# Mutating a minibinder against a bacterial stress responsive A/B barrel domain

Target, a bacterial stress responsive A/B barrel domain: MKHYIIAKFKDRDDTEKLLPEIKALFQKTLNIKGIESVIIHKSNSTRDNRYSIMIEMNLSPEGLENFDASEVHKEWKATYGDRLESKAIFDCD

Starting binder: GIRRLIREVILAPGETKAELLNKELDKIDEIFKNADAFEAKKKETDDYTELSIYYRLPKTGETAKAILTAYNEGPRYKLELIYPDSMYDYVQ

Modelled complex:
């Protein structure tokens, strides 16, 4: 299945500034059982009503449970959560 | 041209496989810090787990790949870096 985390930063400059460290953080999810791949897409838009990044994870249902419980997920929320204006989750096949 | 570096990594006493892999991923990101990491993948077999990270130089479009192989048996890991000549000084 695919798990998408779609996030908009309060500060638009944070997209470029934080992306390398967010990529490094999410690469570590590959150590989690059930995670198969991670791609992080950066928005190419300058419009104010667009999200900043989209994190695409290929994972099993077990992988999603393990990610939710992981130190990576905890770090994502603790370090970046207050930087976000909005966040959406989308799951599909 | 394309260059390849292959290095063996050994699990330290008391170190978990996850700790070693996270540490090696951080080292790989430092080597390729001037490139954009655009995809990370895992392949699992009965004999090994293989992590692959793909990097792209923003100026030239040239790509590099880091492959970290964790064998299911024993403490041995393999790190392989595949990179263009333009990245030689980063890898040393």
């Amino acid at each position: 299945m695919k798990h998408y985390i779609i996030a908009k930063f309060k500060d638009r400059d944070d997209t470029e500034k934080l992306l390398p460290e967010i990529k490094a953080l999410f690469q570590k999810t590959l150590n989690i059982k059930g995670i198969e791949s991670v791609i992080i897409h950066k928005s190419n838009s300058t419009r104010d009503n667009r999200y900043s990044i989209m994190i695409e994870m290929n994972l099993s249902p077990e992988g999603l449970e393990n990610f939710d419980a992981s130190e990576v997920h905890k770090e994502w929320k603790a370090t970046y959560g207050d930087r976000l204006e909005s966040k959406a989750i989308f799951d599909c096949d | 041209g394309i260059r390849r570096l292959i290095r063996e990594v050994i699990l330290a006493p008391g170190e978990t496989k996850a700790e070693l892999l996270n540490k090696e991923l951080d080292k790989i990101d430092e080597i390729f810090k001037n490139a954009d990491a655009f995809e990370a993948k895992k392949k699992e077999t009965d004999d090994y787990t293989e992590l692959s990270i793909y990097y792209r130089l923003p100026k030239t479009g040239e790509t590099a790949k880091a492959i970290l192989t964790a064998y299911n048996e024993g403490p041995r890991y393999k790190l392989e870096l595949i990179y263009p000549d333009s990245m030689y000084d980063y890898v040393q």

All structures and outcomes here are computed predictions, and none comes from an experiment.

## The first helix and second strand

Q: A binder mutant has glutamine in place of Asn22 and methionine in place of Lys41. Helical Asn22 touches target Lys28 and hydrogen-bonds to target Asn31; strand residue Lys41 only grazes the target. Is affinity expected to increase?

A: No; a large decrease is expected, with no reliable binding arrangement. Longer glutamine may misplace the hydrogen bond, though either mutation could be responsible.

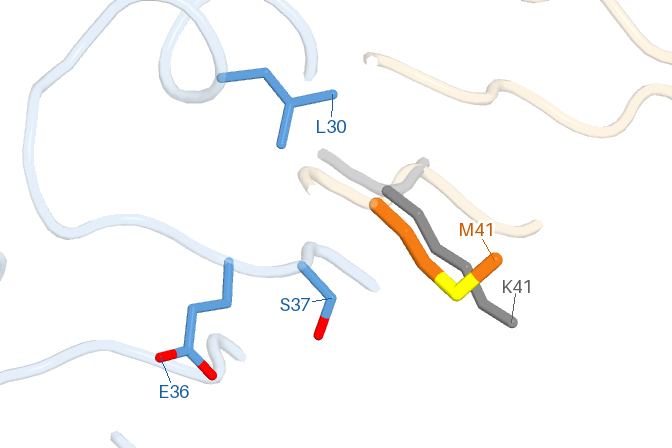
Methionine in place of Lys41 near target Leu30, Glu36 and Ser37, with old side chains gray, new ones orange and target residues blue. Here and below, any dashes link polar atoms that lie close in one sampled model; some don't hold up in repeat predictions, and the text doesn't count them.

Q: Assess whether arginine in place of helical Ile31 and glutamate in place of loop residue Asp47 damage binding. Neither original residue steadily touches the target.

A: They don't; predicted binding is stable. The replacements also stay clear, which probably explains it. The parent sequence, the best design so far, is kept.

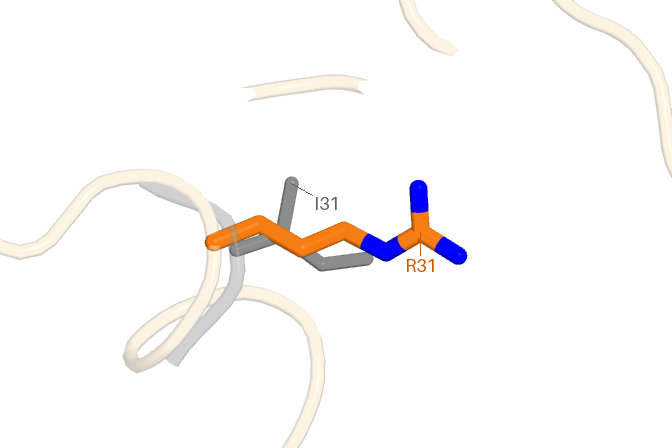
Arginine in place of Ile31, with no target residue close enough to show.

Q: Predict how arginine in place of Asp26 and isoleucine in place of Ala40 affect complex formation. Asp26 forms a salt bridge with target Lys28; Ala40 touches target Leu30 and pairs backbones with target Val38.

A: Complex formation is predicted to be strongly disfavoured, and the binder's placement becomes uncertain. Arginine may repel Lys28, and isoleucine may crowd the paired strands.

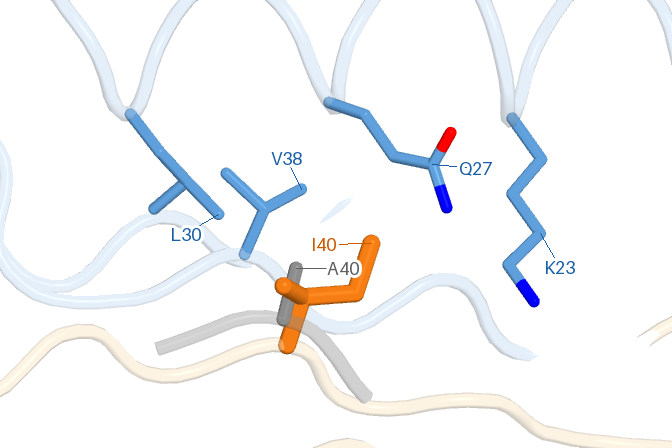
Isoleucine in place of Ala40, with target Lys23, Gln27, Leu30 and Val38.

Q: A mutant has glutamate in place of Asp26, isoleucine in place of Glu39 and of Val91, and valine in place of Lys41. Besides the salt bridge, this involves Glu39's contact with target Ile39; Lys41 is marginal and Val91 has no steady contact. Is harm to binding likely?

A: Yes, harm is likely, and no dependable complex emerges. Glutamate keeps the charge, so reach may matter at position 26, but the other mutations confound this.

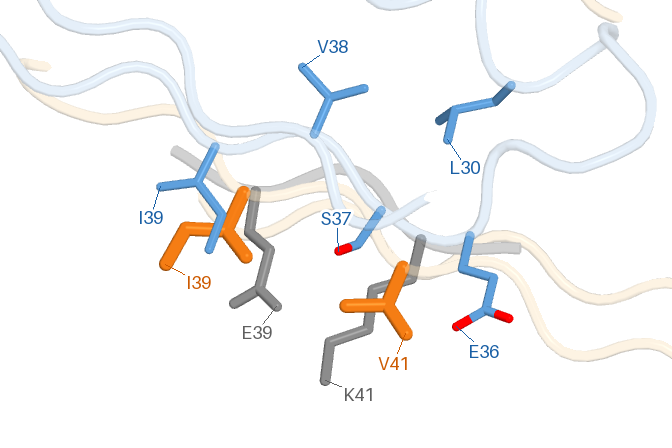
Isoleucine in place of Glu39 and valine in place of Lys41, with target Leu30 and Glu36 through Ile39.

## Around target Gln27 and Leu30

Q: Binder Leu25 lies against target Lys28, while Asp29 brushes target Ala24 and Gln27. Do isoleucine in place of Leu25 and asparagine in place of Asp29 reduce predicted affinity?

A: No, predicted affinity rises greatly, and this mutant becomes the parent sequence. Ile25 touches both Gln27 and Lys28, and Asn29 hydrogen-bonds to Gln27, although binder Ala40 loses target Leu30. Closer packing and an amide that can both donate and accept hydrogen bonds may each help.

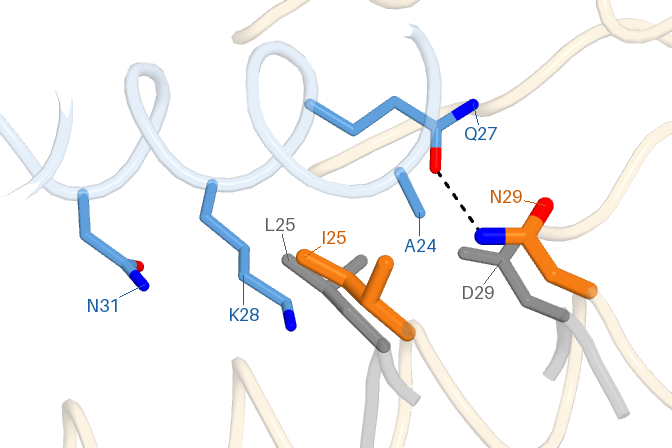
Isoleucine in place of Leu25 and asparagine in place of Asp29, with target Ala24, Gln27, Lys28 and Asn31.

Q: A mutant has arginine in place of Asp26, glutamine in place of Lys42, tyrosine in place of Leu51 and methionine in place of Ile53. Asp26 bridges to target Lys28. Lys42 hydrogen-bonds to the backbone of target Leu30, Ile32 and Ile35 and pairs backbones with target Glu36. On the third strand, Leu51 touches target Leu30 and Ile53 target Gln27. Is affinity expected to increase?

A: No; a large decrease is expected. Gln42 keeps the hydrogen bonds, Tyr51 and Met53 touch Leu30, and other contacts appear, but Arg26 and Ile25 both lose Lys28. The broken salt bridge and lysine's missing charge are plausible causes.

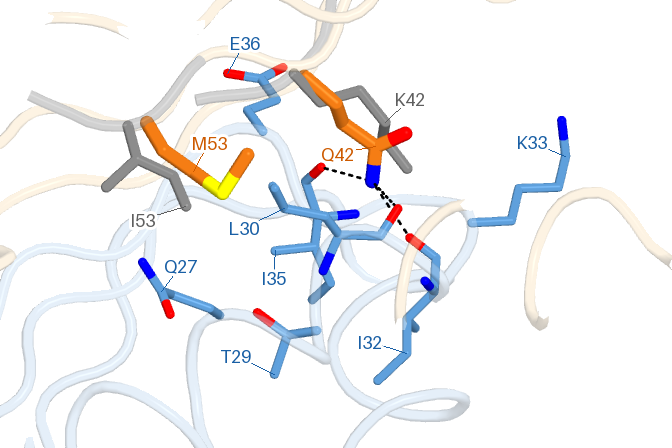
Glutamine in place of Lys42 and methionine in place of Ile53, with target residues including Gln27, Leu30, Ile32 and Ile35.

## The paired strands and their neighbours

Q: Assess whether glutamate in place of Asp26, partner of target Lys28, and leucine in place of Glu39, neighbour of target Ile39, damage binding.

A: They do; predicted binding suffers badly, with no trustworthy arrangement. Conserving the charge and offering Ile39 a hydrophobic partner evidently do not suffice, though the faulty mutation cannot be identified.

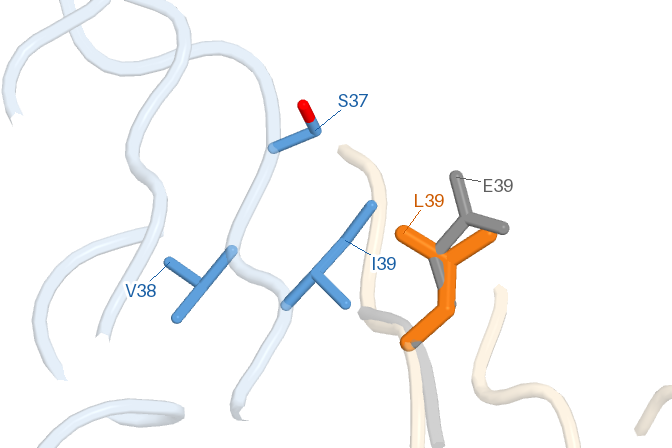
Leucine in place of Glu39, with target Ser37, Val38 and Ile39.

Q: Binder Leu21 rests against target Asn31, and Lys41 now against target Ser37. Predict how methionine in place of Leu21 and glutamate in place of Lys41 affect complex formation.

A: They are predicted to leave it essentially unaffected, so the parent sequence stays. Both contacts persist, suggesting that charge matters little at position 41.

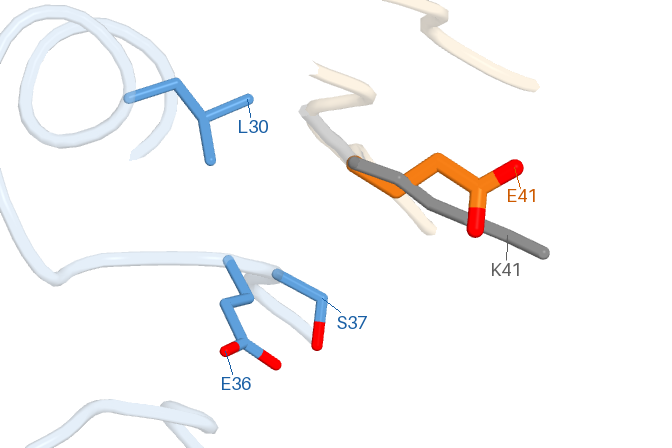
Glutamate in place of Lys41, with target Leu30, Glu36 and Ser37.

Q: Asn22 meets target Lys28 and Asn31, and Lys42 bonds to the target's backbone. Are valine in place of Asn22 and tyrosine in place of Lys42 likely to harm binding?

A: Yes, they are likely very harmful, and the model finds no convincing complex. Tyrosine probably cannot imitate lysine's ammonium group among backbone carbonyls, and valine suits helices poorly.

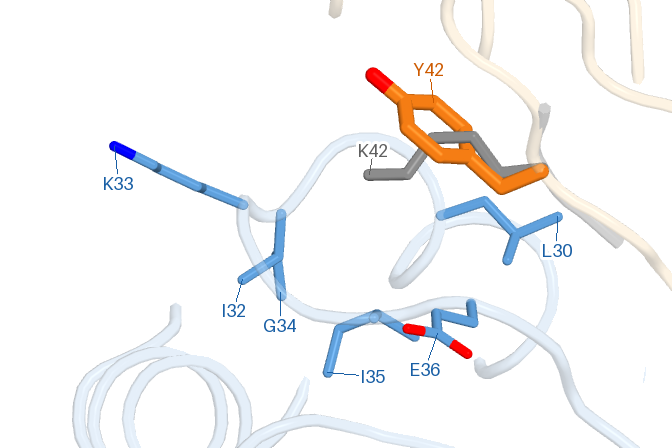
Tyrosine in place of Lys42, overlaid on the parent's pose, with target Leu30 and Ile32 through Glu36.

Q: Leu51 touches target Leu30, while fourth-strand Thr63 makes no steady contact. Do isoleucine in place of Leu51 and glutamate in place of Thr63 reduce predicted affinity?

A: No, affinity seems to increase in the prediction, and both mutations enter the parent sequence. Ile51 still touches Leu30 and Glu63 stays away, so contacts do not explain the gain. Isoleucine's preference for strands may contribute.

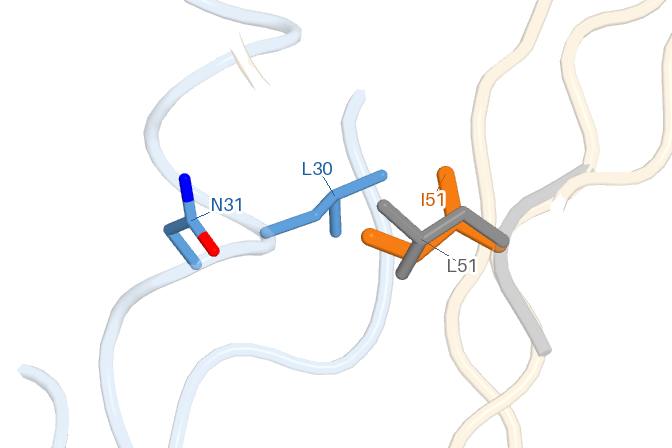
Isoleucine in place of Leu51, with target Leu30 and Asn31.

Q: A mutant has glycine in place of Asp26, methionine in place of Glu39, isoleucine in place of Ala40 and valine in place of Lys42. These residues hold target Lys28, Ile39, Val38 and the backbone around Ile32, respectively. Is affinity expected to increase?

A: No; a large decrease is expected, with placement unresolved. Glycine cannot form the salt bridge, nor valine the side-chain hydrogen bonds, which probably removes important anchors.

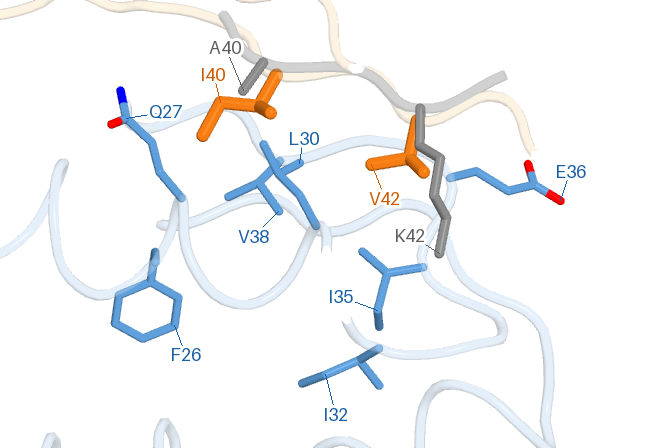
Valine in place of Lys42 and isoleucine in place of Ala40, with target residues including Leu30, Ile35 and Val38.

Q: Assess whether threonine in place of Ile25, tyrosine in place of Asp36, glutamine in place of Glu39 and phenylalanine in place of Lys42 damage binding. Ile25 covers target Gln27 and Lys28, Asp36 salt-bridges to target Lys23, Glu39 touches target Ile39, and Lys42 grips the target's backbone.

A: They do; predicted binding suffers severely, and no credible arrangement remains. Removing charged anchors from both ends of the strand is a likely reason.

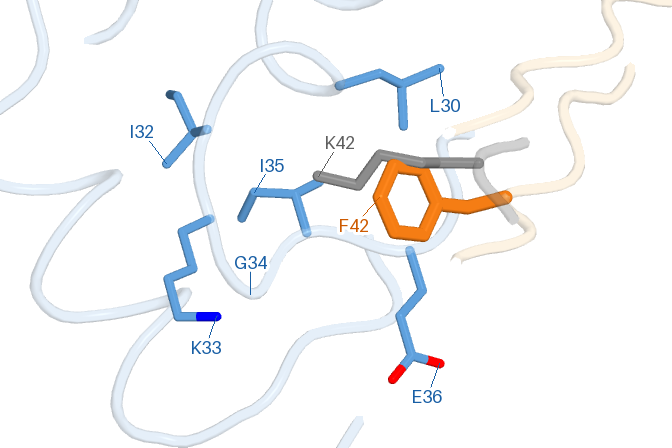
Phenylalanine in place of Lys42, overlaid on the parent's pose, with target Leu30 and Ile32 through Glu36.

Q: Predict how glutamine in place of Ala37, valine in place of Glu39, threonine in place of Ala40 and tryptophan in place of Lys42 affect complex formation. Ala37 has a backbone hydrogen bond to target Lys23; the others line target Ile39, Val38 and Glu36.

A: Complex formation is predicted to be strongly disfavoured, with no reliable geometry. Although backbone bonds need no particular side chain, added bulk may hold the strands apart.

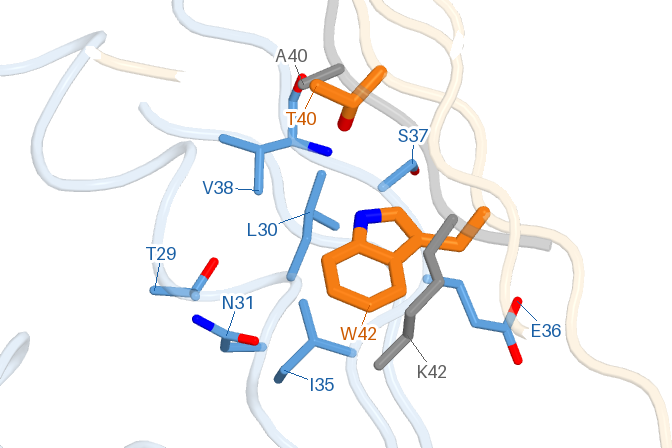
Tryptophan in place of Lys42 and threonine in place of Ala40, overlaid on the parent's pose, with target residues including Leu30, Glu36 and Val38.

## The helix face and its surroundings

Q: Neither helical Glu24 nor fifth-strand Ile82 steadily touches the target. Are leucine in place of Glu24 and phenylalanine in place of Ile82 likely to harm binding?

A: No, they are likely neutral, presumably because both remain outside the interface. The parent sequence is unchanged.

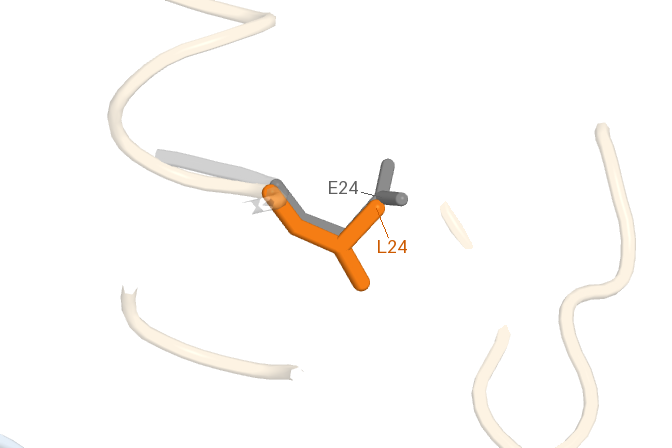
Leucine in place of Glu24, with no target residue near enough to draw.

Q: A mutant has leucine in place of Ala18, methionine in place of Ile25, glutamine in place of Asp36 and arginine in place of Lys42. The originals graze target Asn31, cover target Gln27 and Lys28, bridge to target Lys23 and bond to the target's backbone, respectively. Does predicted affinity fall?

A: Yes, it seems to fall sharply. Leu18 gains Asn31 and Ala40 regains target Leu30, but Met25 loses Gln27, Gln36 loses Lys23, and Arg42 no longer hydrogen-bonds to target Ile32 or Ile35. The losses probably outweigh the added packing.

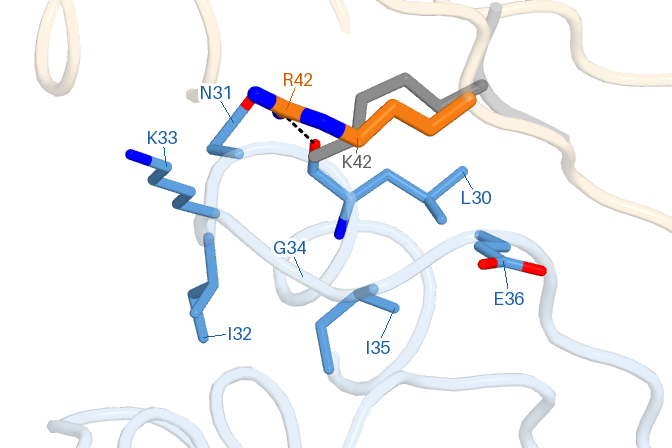
Arginine in place of Lys42, with target Leu30 through Glu36.

Q: A mutant has methionine in place of Leu11, leucine in place of Ile25, valine in place of Lys41 and aspartate in place of Arg76. Ile25 touches target Gln27 and Lys28, Lys41 touches target Ser37, and the others lack steady contacts. Is affinity expected to increase?

A: No; a decrease is expected. Leu25 reaches only Lys28 and Val41 merely skims the target, while Met11 and Asp76 stay clear. This supports a role for Ile25 without isolating it.

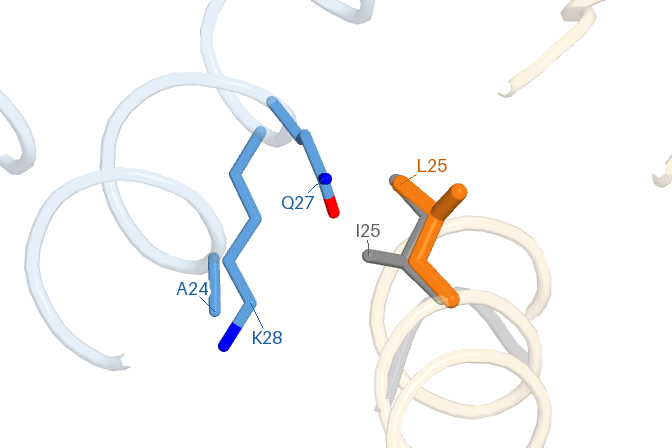
Leucine in place of Ile25, with target Ala24, Gln27 and Lys28.

Q: Assess whether leucine in place of Glu8 and of Glu24, threonine in place of Ile10 and phenylalanine in place of Asn22 damage binding. Only Asn22 steadily meets the target, touching Lys28 and hydrogen-bonding to Asn31.

A: They don't; predicted binding improves, and the mutations are kept. Phe22 gives up the hydrogen bond but lies against both residues, while the others stay clear. Its broad ring may cover them better than the earlier glutamine or valine could, although the gain belongs to the whole set.

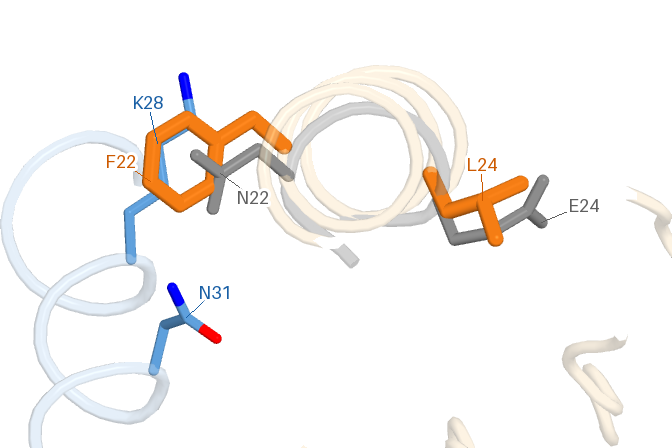
Phenylalanine in place of Asn22 and leucine in place of Glu24, with target Lys28 and Asn31.

## What this target wants

This last mutant is the best overall, predicted to bind far better than the start, with a confidently modelled interface.

Final binder: GIRRLIRLVTLAPGETKAELLFKLIDKINEIFKNADAFEAKKKETDDYTEISIYYRLPKTGEEAKAILTAYNEGPRYKLELIYPDSMYDYVQ

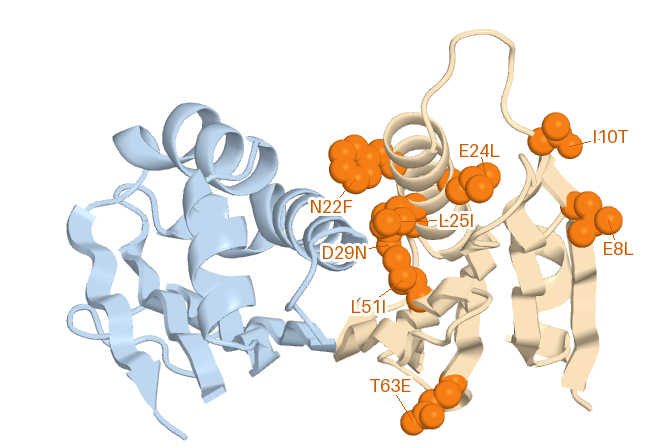
The final complex, with the target pale blue, the binder pale orange and side chains that differ from the start as orange spheres.

The predictions favour a binder helix against target Gln27, Lys28 and Asn31, with hydrophobic Leu21, aromatic Phe22, branched Ile25, acidic Asp26 and an amide at Asn29. Beside it, they favour a strand paired with target Glu36 and Val38, carrying Asp36 for target Lys23, small alanines at 37 and 40, Glu39 against target Ile39, and Lys42 for the backbone of target Leu30, Ile32 and Ile35. Binder Ile51 and Ile53 add packing against target Leu30 and Gln27.

Positions 21 and 41 tolerate methionine and glutamate, respectively. The predictions argue against enlarging the strand's alanines or replacing Asp26, Asp36, Glu39 or Lys42, even conservatively, although each was only ever changed alongside other residues.